Editing a minibinder against a thioredoxin family protein

The starting design is a helical minibinder of 70 residues, and its target is a thioredoxin family protein from Zhenhengia yiwuensis.

Target: MQEVTTKEQIQDELNGHEMVVLYFTGSTCGACQAIRSKLEAMLRTYPYVKGIEVNGMKWPHIAADYGVFTLPIFILFVRAKEVVRESKHVNLLNFEERILRYQSMLEE

Starting design: SEEERRRRKRIIKEIIKMFRKYKGYSENLAEALNLLSSDELEFMYNFLQYASPKHYEEAFEYLDEIYDRQ

In silico complex, binder last:
Amino acid sequence: MQEVTTKEQIQDELNGHEMVVLYFTGSTCGACQAIRSKLEAMLRTYPYVKGIEVNGMKWPHIAADYGVFTLPIFILFVRAKEVVRESKHVNLLNFEERILRYQSMLEE
Amino acid sequence: SEEERRRRKRIIKEIIKMFRKYKGYSENLAEALNLLSSDELEFMYNFLQYASPKHYEEAFEYLDEIYDRQ
């Protein structure tokens, strides 16, 4: 999963791909590593979805710009618009269902 | 540890001070902050350094929900 360190890199990815997952993580977040691994495995099934990650502890100003005050969190963007975010008790099955739903809508 | 306890108290005091400037004081806020881990407190503190008024409101509502759920 590509790490980004600037807001401009995020905007470039949002504008360059129809579906983007933005993952906020931190170096002191023990659960973040397990969730990161599961997200990467899931994204291999959906190659049309671009995954990017940001260290929210290292870049708190980027986290704040996206209203992220808990870690970990991942956010789905469709055509540069946020459509869902998951934090606390991460539910990847629900998040995957949302990806499939929006994929179906985009293919219409 | 005693150092961690002192650090938590200091961070909670600073977060309350930041919210007081924006929203005013709430006793529920202090109790909600005490439910957070030390890592969660530090991230909240860092977030609030850069947060917009809208994001302050979202963070405040989150903390209020934590308090209400106990």

The binder lays its third and fourth helices against the target's stretch from Gly56 to Leu71, a short helix flanked by loops, and also reaches the target's Lys88. All structures and binding effects here are computed, not measured.

The first candidate combines F43L and Y62R. The binder's Phe43 nestles among target Gly56, Met57, Ala63 and Val68 through Leu71, while its Tyr62 touches Phe69 and Thr70 and hydrogen-bonds to Lys88. The predicted outcome for engagement of the target is a large loss. No reliable binding arrangement emerges. Leucine may underfill the hollow, and arginine may be repelled by Lys88, but the effects cannot be separated.

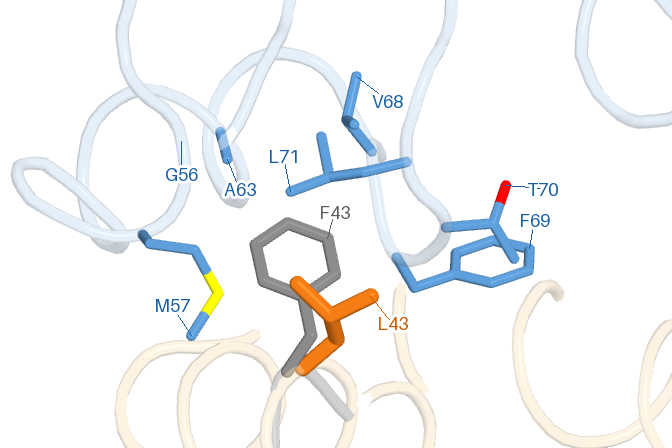
F43L overlaid on the earlier pose near target Met57, Ala63 and Phe69, with the old side chain gray, the new one orange and target residues blue. These views use one predicted model apiece and draw its polar contacts as dashes; the text follows the consensus of the predictions, so the two can differ.

Next come F47Y and Y50F. Binder Phe47 rests on target Ala64, Gly67, Val68 and Phe69, and binder Tyr50 on Pro60 and His61. Introduced together, the edits are a predicted setback for binding. The complex becomes uncertain. One ring gains a hydroxyl that may be awkward to bury, and the other loses one; either could matter.

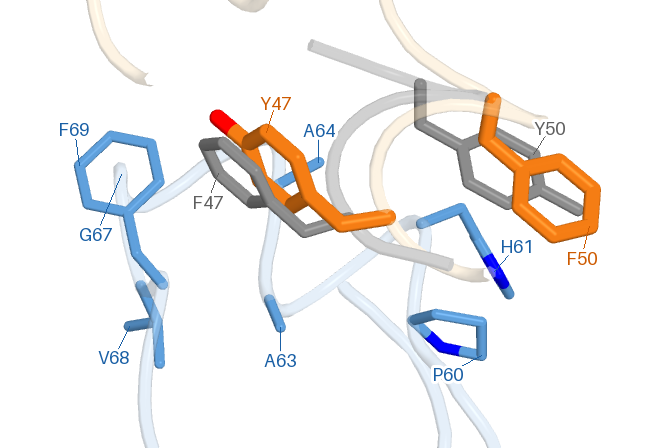
F47Y and Y50F with target Pro60, His61, Ala64 and Phe69.

F43A and I66L change the binder ring seated between target Met57 and Leu71, and an isoleucine that only grazes Lys88. The resulting binder is modelled as looser than the best design so far. Its placement is unresolved, plausibly because alanine leaves the hollow empty, though I66L may contribute.

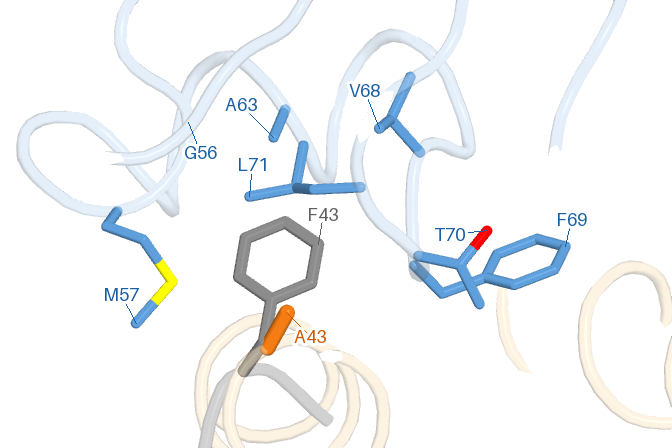
F43A with target Met57, Ala63, Val68 and Leu71.

M44L replaces a binder methionine lying against target Phe69, and A51D a loop alanine that brushes Ala64. This variant is predicted to be a much weaker binder. It finds no dependable fit. Branched leucine may suit Phe69 less than flexible methionine does, or aspartate may be costly beside nonpolar Ala64.

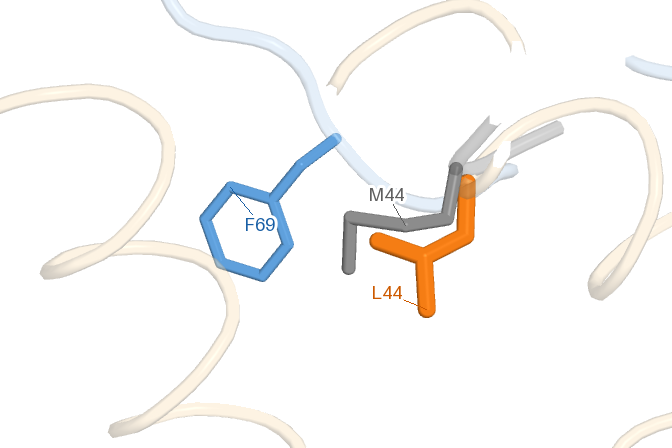
M44L with target Phe69.

F43Y returns to the binder ring in the hollow, paired with A59E, where binder Ala59 meets target Phe69. With these edits, predicted binding is greatly diminished. The docking is again uncertain. Both put polar groups into largely nonpolar packing, which probably costs hydration without repaying it in hydrogen bonds.

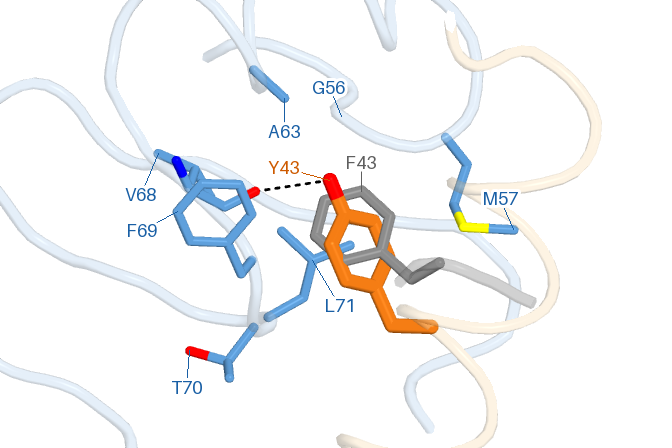
F43Y with target Met57, Ala63, Val68 and Leu71.

R20K and S26D alter the binder's first helix and a loop, at positions with no lasting target contact. The computed outcome is a loss. The new residues also stay clear of the target, so contacts do not explain it.

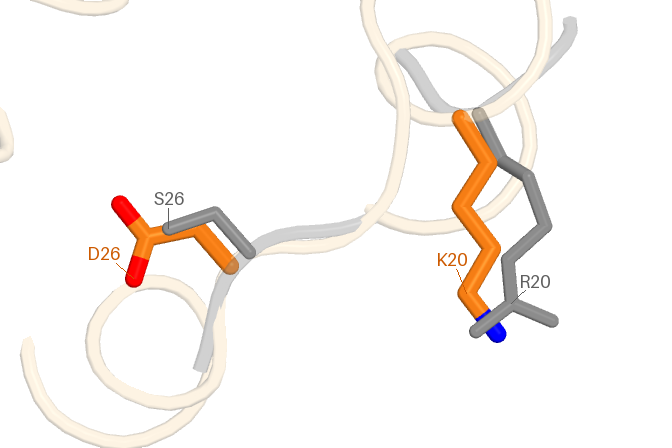
R20K and S26D, with no target residue near enough to draw.

Y50K alone replaces the binder ring covering target Pro60 and His61. Introduced into this binder, it is a major predicted setback. No trustworthy complex results. Proline and histidine both pack well against aromatic faces, and a flexible, charged lysine is probably a poor substitute.

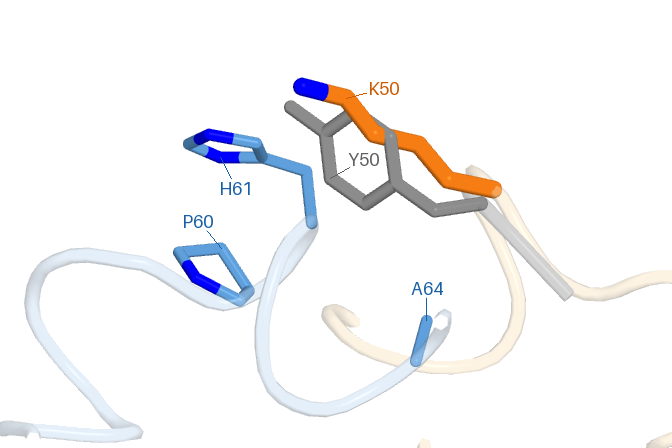
Y50K overlaid on the earlier pose, with target Pro60, His61 and Ala64.

G24L and A32G fall in a binder loop and the second helix, where neither residue steadily touches the target. The resulting binder is predicted to be tighter, and it becomes the best design so far, carrying both edits forward. Neither new residue makes a steady contact either. An effect on the binder's own fold is possible, but the interface offers no explanation.

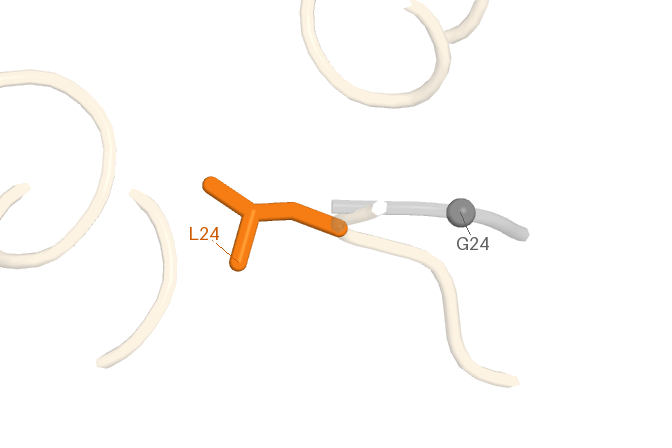
G24L, with the old binder overlaid on the new pose and no target residue near enough to draw.

H55Y changes a histidine in the binder's fourth helix that hydrogen-bonds to the backbone of target Ala64 and lies against Gly67. The variant is a stronger binder in the prediction, and Tyr55 joins the best design so far. The hydrogen bond disappears, the tyrosine rests on Gly67, and binder Ala51 now packs against Ala64. Glycine leaves its backbone exposed, and a broader ring may cover that flat surface better.

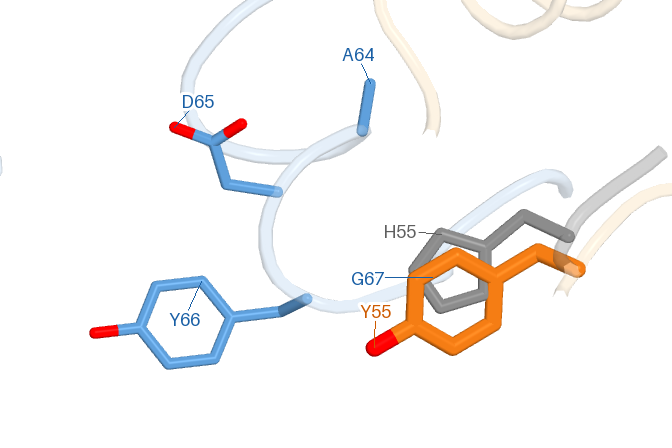
H55Y with target Ala64, Asp65, Tyr66 and Gly67.

Y55L and A59W replace the binder's ring on target Gly67 and its small side chain against Phe69. Modelled binding is sharply diminished. The binder has no well-defined position. Tryptophan may not fit where alanine sat, and leucine lacks a flat face for Gly67.

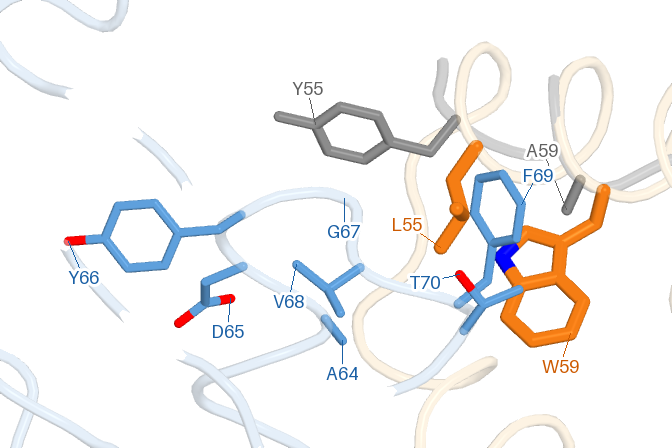
Y55L and A59W overlaid on the earlier pose, with target Gly67 and Phe69.

E58D shortens a binder glutamate that leans on target Phe69. The predicted outcome is essentially no change, and Glu58 stays. Aspartate keeps both the contact and the charge, suggesting that exact length matters little here.

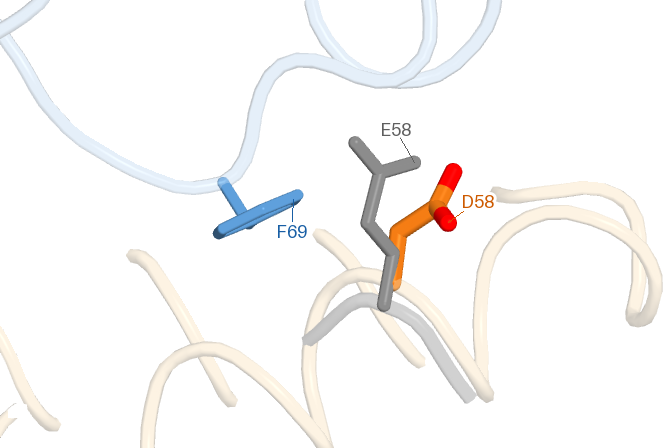
E58D with target Phe69.

Y55E exchanges the binder's ring over target Gly67 for an acid. It is a severe setback for predicted binding. Glutamate hydrogen-bonds to the Gly67 backbone, but the ring's packing is gone, as is the contact between binder Ala51 and target Ala64. A hydrogen bond apparently cannot replace aromatic coverage here.

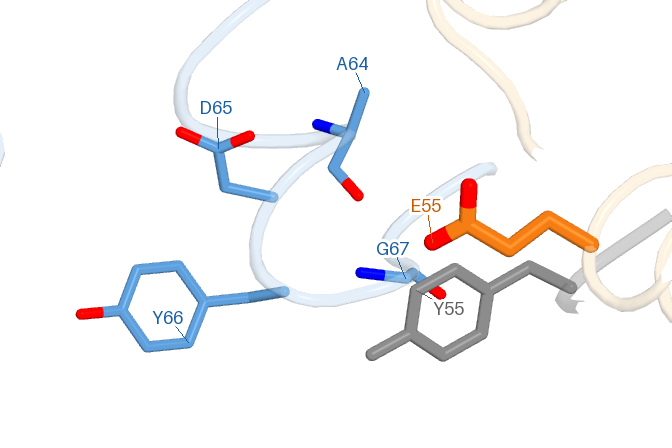
Y55E with target Ala64, Asp65, Tyr66 and Gly67.

Y50K is now paired with E58R, changing the binder's contacts with target Pro60 and His61 and with Phe69, respectively. The result is expected to bind more loosely than the best design so far. Lys50 keeps Pro60 but loses His61, while binder Asn46 and Ala51 part from Pro60 and Ala64. Arg58 still touches Phe69 but comes near the target's Arg85. Thinner packing and charge repulsion may both contribute.

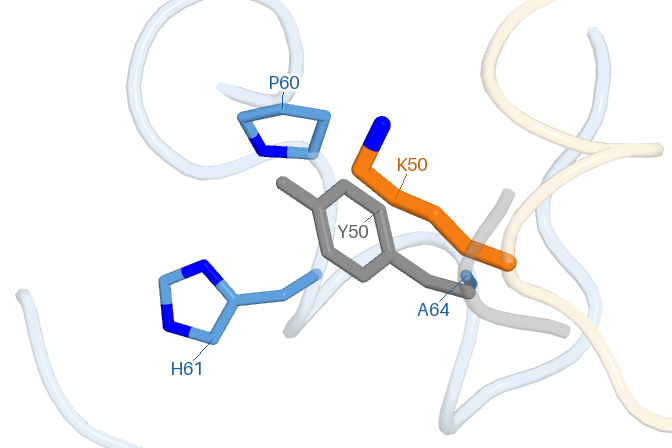
Y50K with target Pro60, His61 and Ala64.

Y55H and A59F alter the binder's tyrosine on target Gly67 and its alanine on Phe69. This variant is computed to be a far weaker binder. It settles into no convincing arrangement. Restoring histidine presumably gives up the earlier gain, and phenylalanine may crowd Phe69.

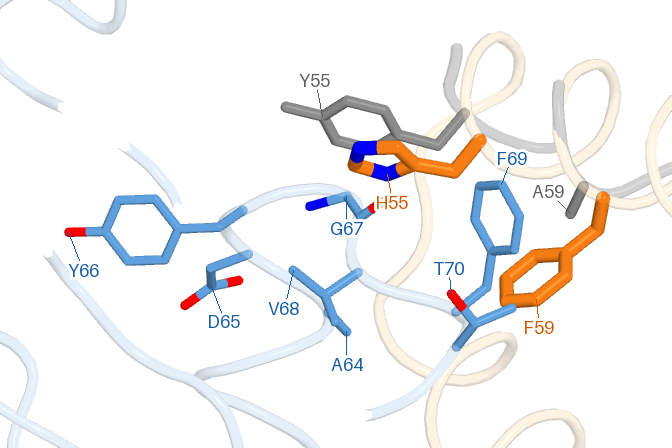
Y55H and A59F overlaid on the earlier pose, with target Gly67 and Phe69.

E2R and Y56S change residues in the binder's first and fourth helices that have no persistent target contact. Predicted binding is about preserved, and neither edit is kept. Both positions remain off the interface. Binder Ala51 loses its packing on target Ala64, so that contact seems dispensable.

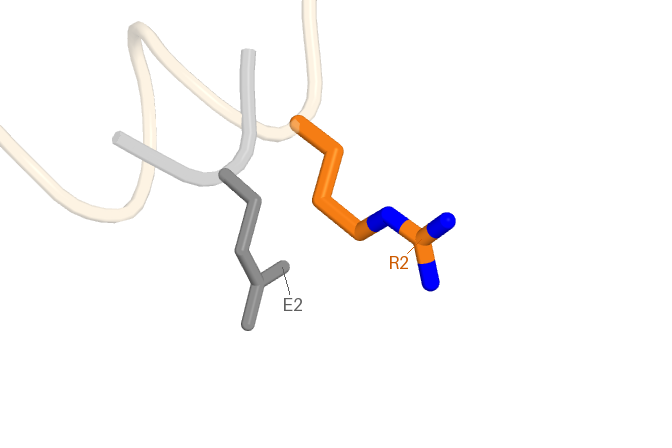
E2R, with no target residue near enough to draw.

D39E lengthens a binder aspartate that skims target Met57, and Y55F removes the hydroxyl from the ring on Gly67. The modelled outcome is little change, so the best design so far stands. Glu39 packs against Met57 and hydrogen-bonds to target Thr28, Phe55 stays on Gly67, and Ala51 leaves Ala64. The ring seems to matter more than its hydroxyl, although the two edits could offset each other.

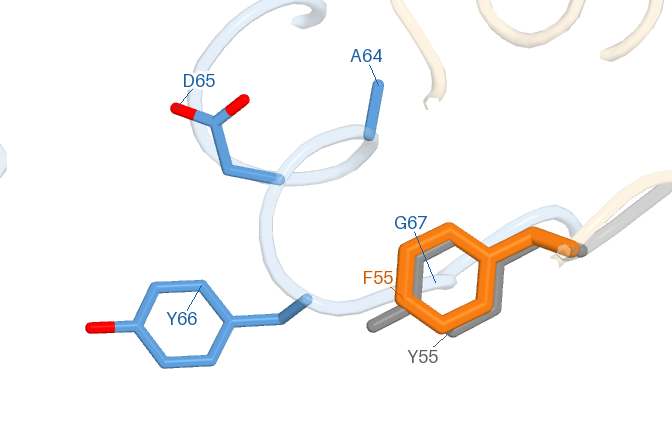
Y55F with target Ala64, Asp65, Tyr66 and Gly67.

The best design overall carries G24L, A32G and H55Y. It is predicted to bind far better than the start, with a confidently modelled interface.

Final design: SEEERRRRKRIIKEIIKMFRKYKLYSENLAEGLNLLSSDELEFMYNFLQYASPKYYEEAFEYLDEIYDRQ

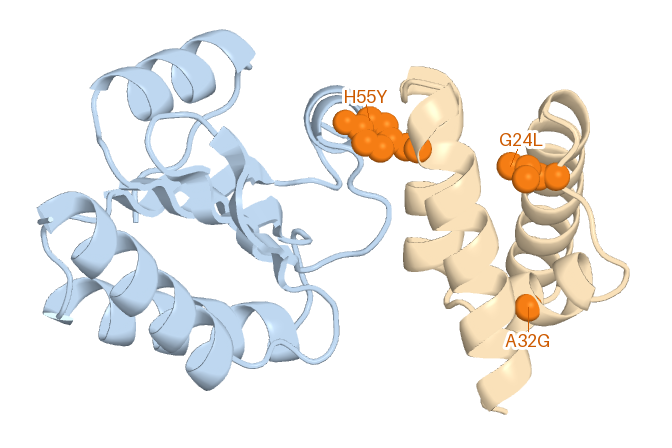
The final complex, with the target pale blue, the binder pale orange and the side chains that differ from the start as orange spheres.

The predictions favor a largely aromatic, nonpolar binder face. Phe43 fills the hollow between target Met57 and Leu71, Phe47 spans Ala64 to Phe69, and Tyr50 covers Pro60 and His61. Position 55 favors tyrosine, or probably phenylalanine, over target Gly67. Binder Met44, Ala59 and Tyr62 gather around target Phe69, and at the edge binder Glu40 forms a salt bridge with Lys88, while position 58 accepts either acid.

The predictions disfavor lysine at binder position 50 and glutamate at 55. They also caution against replacing Phe43, putting bulk or charge at 59, and placing positive charge near the target's Arg85 or Lys88, though those lessons rest on paired edits. Positions away from the interface can shift predicted binding in either direction, for reasons the contacts do not reveal.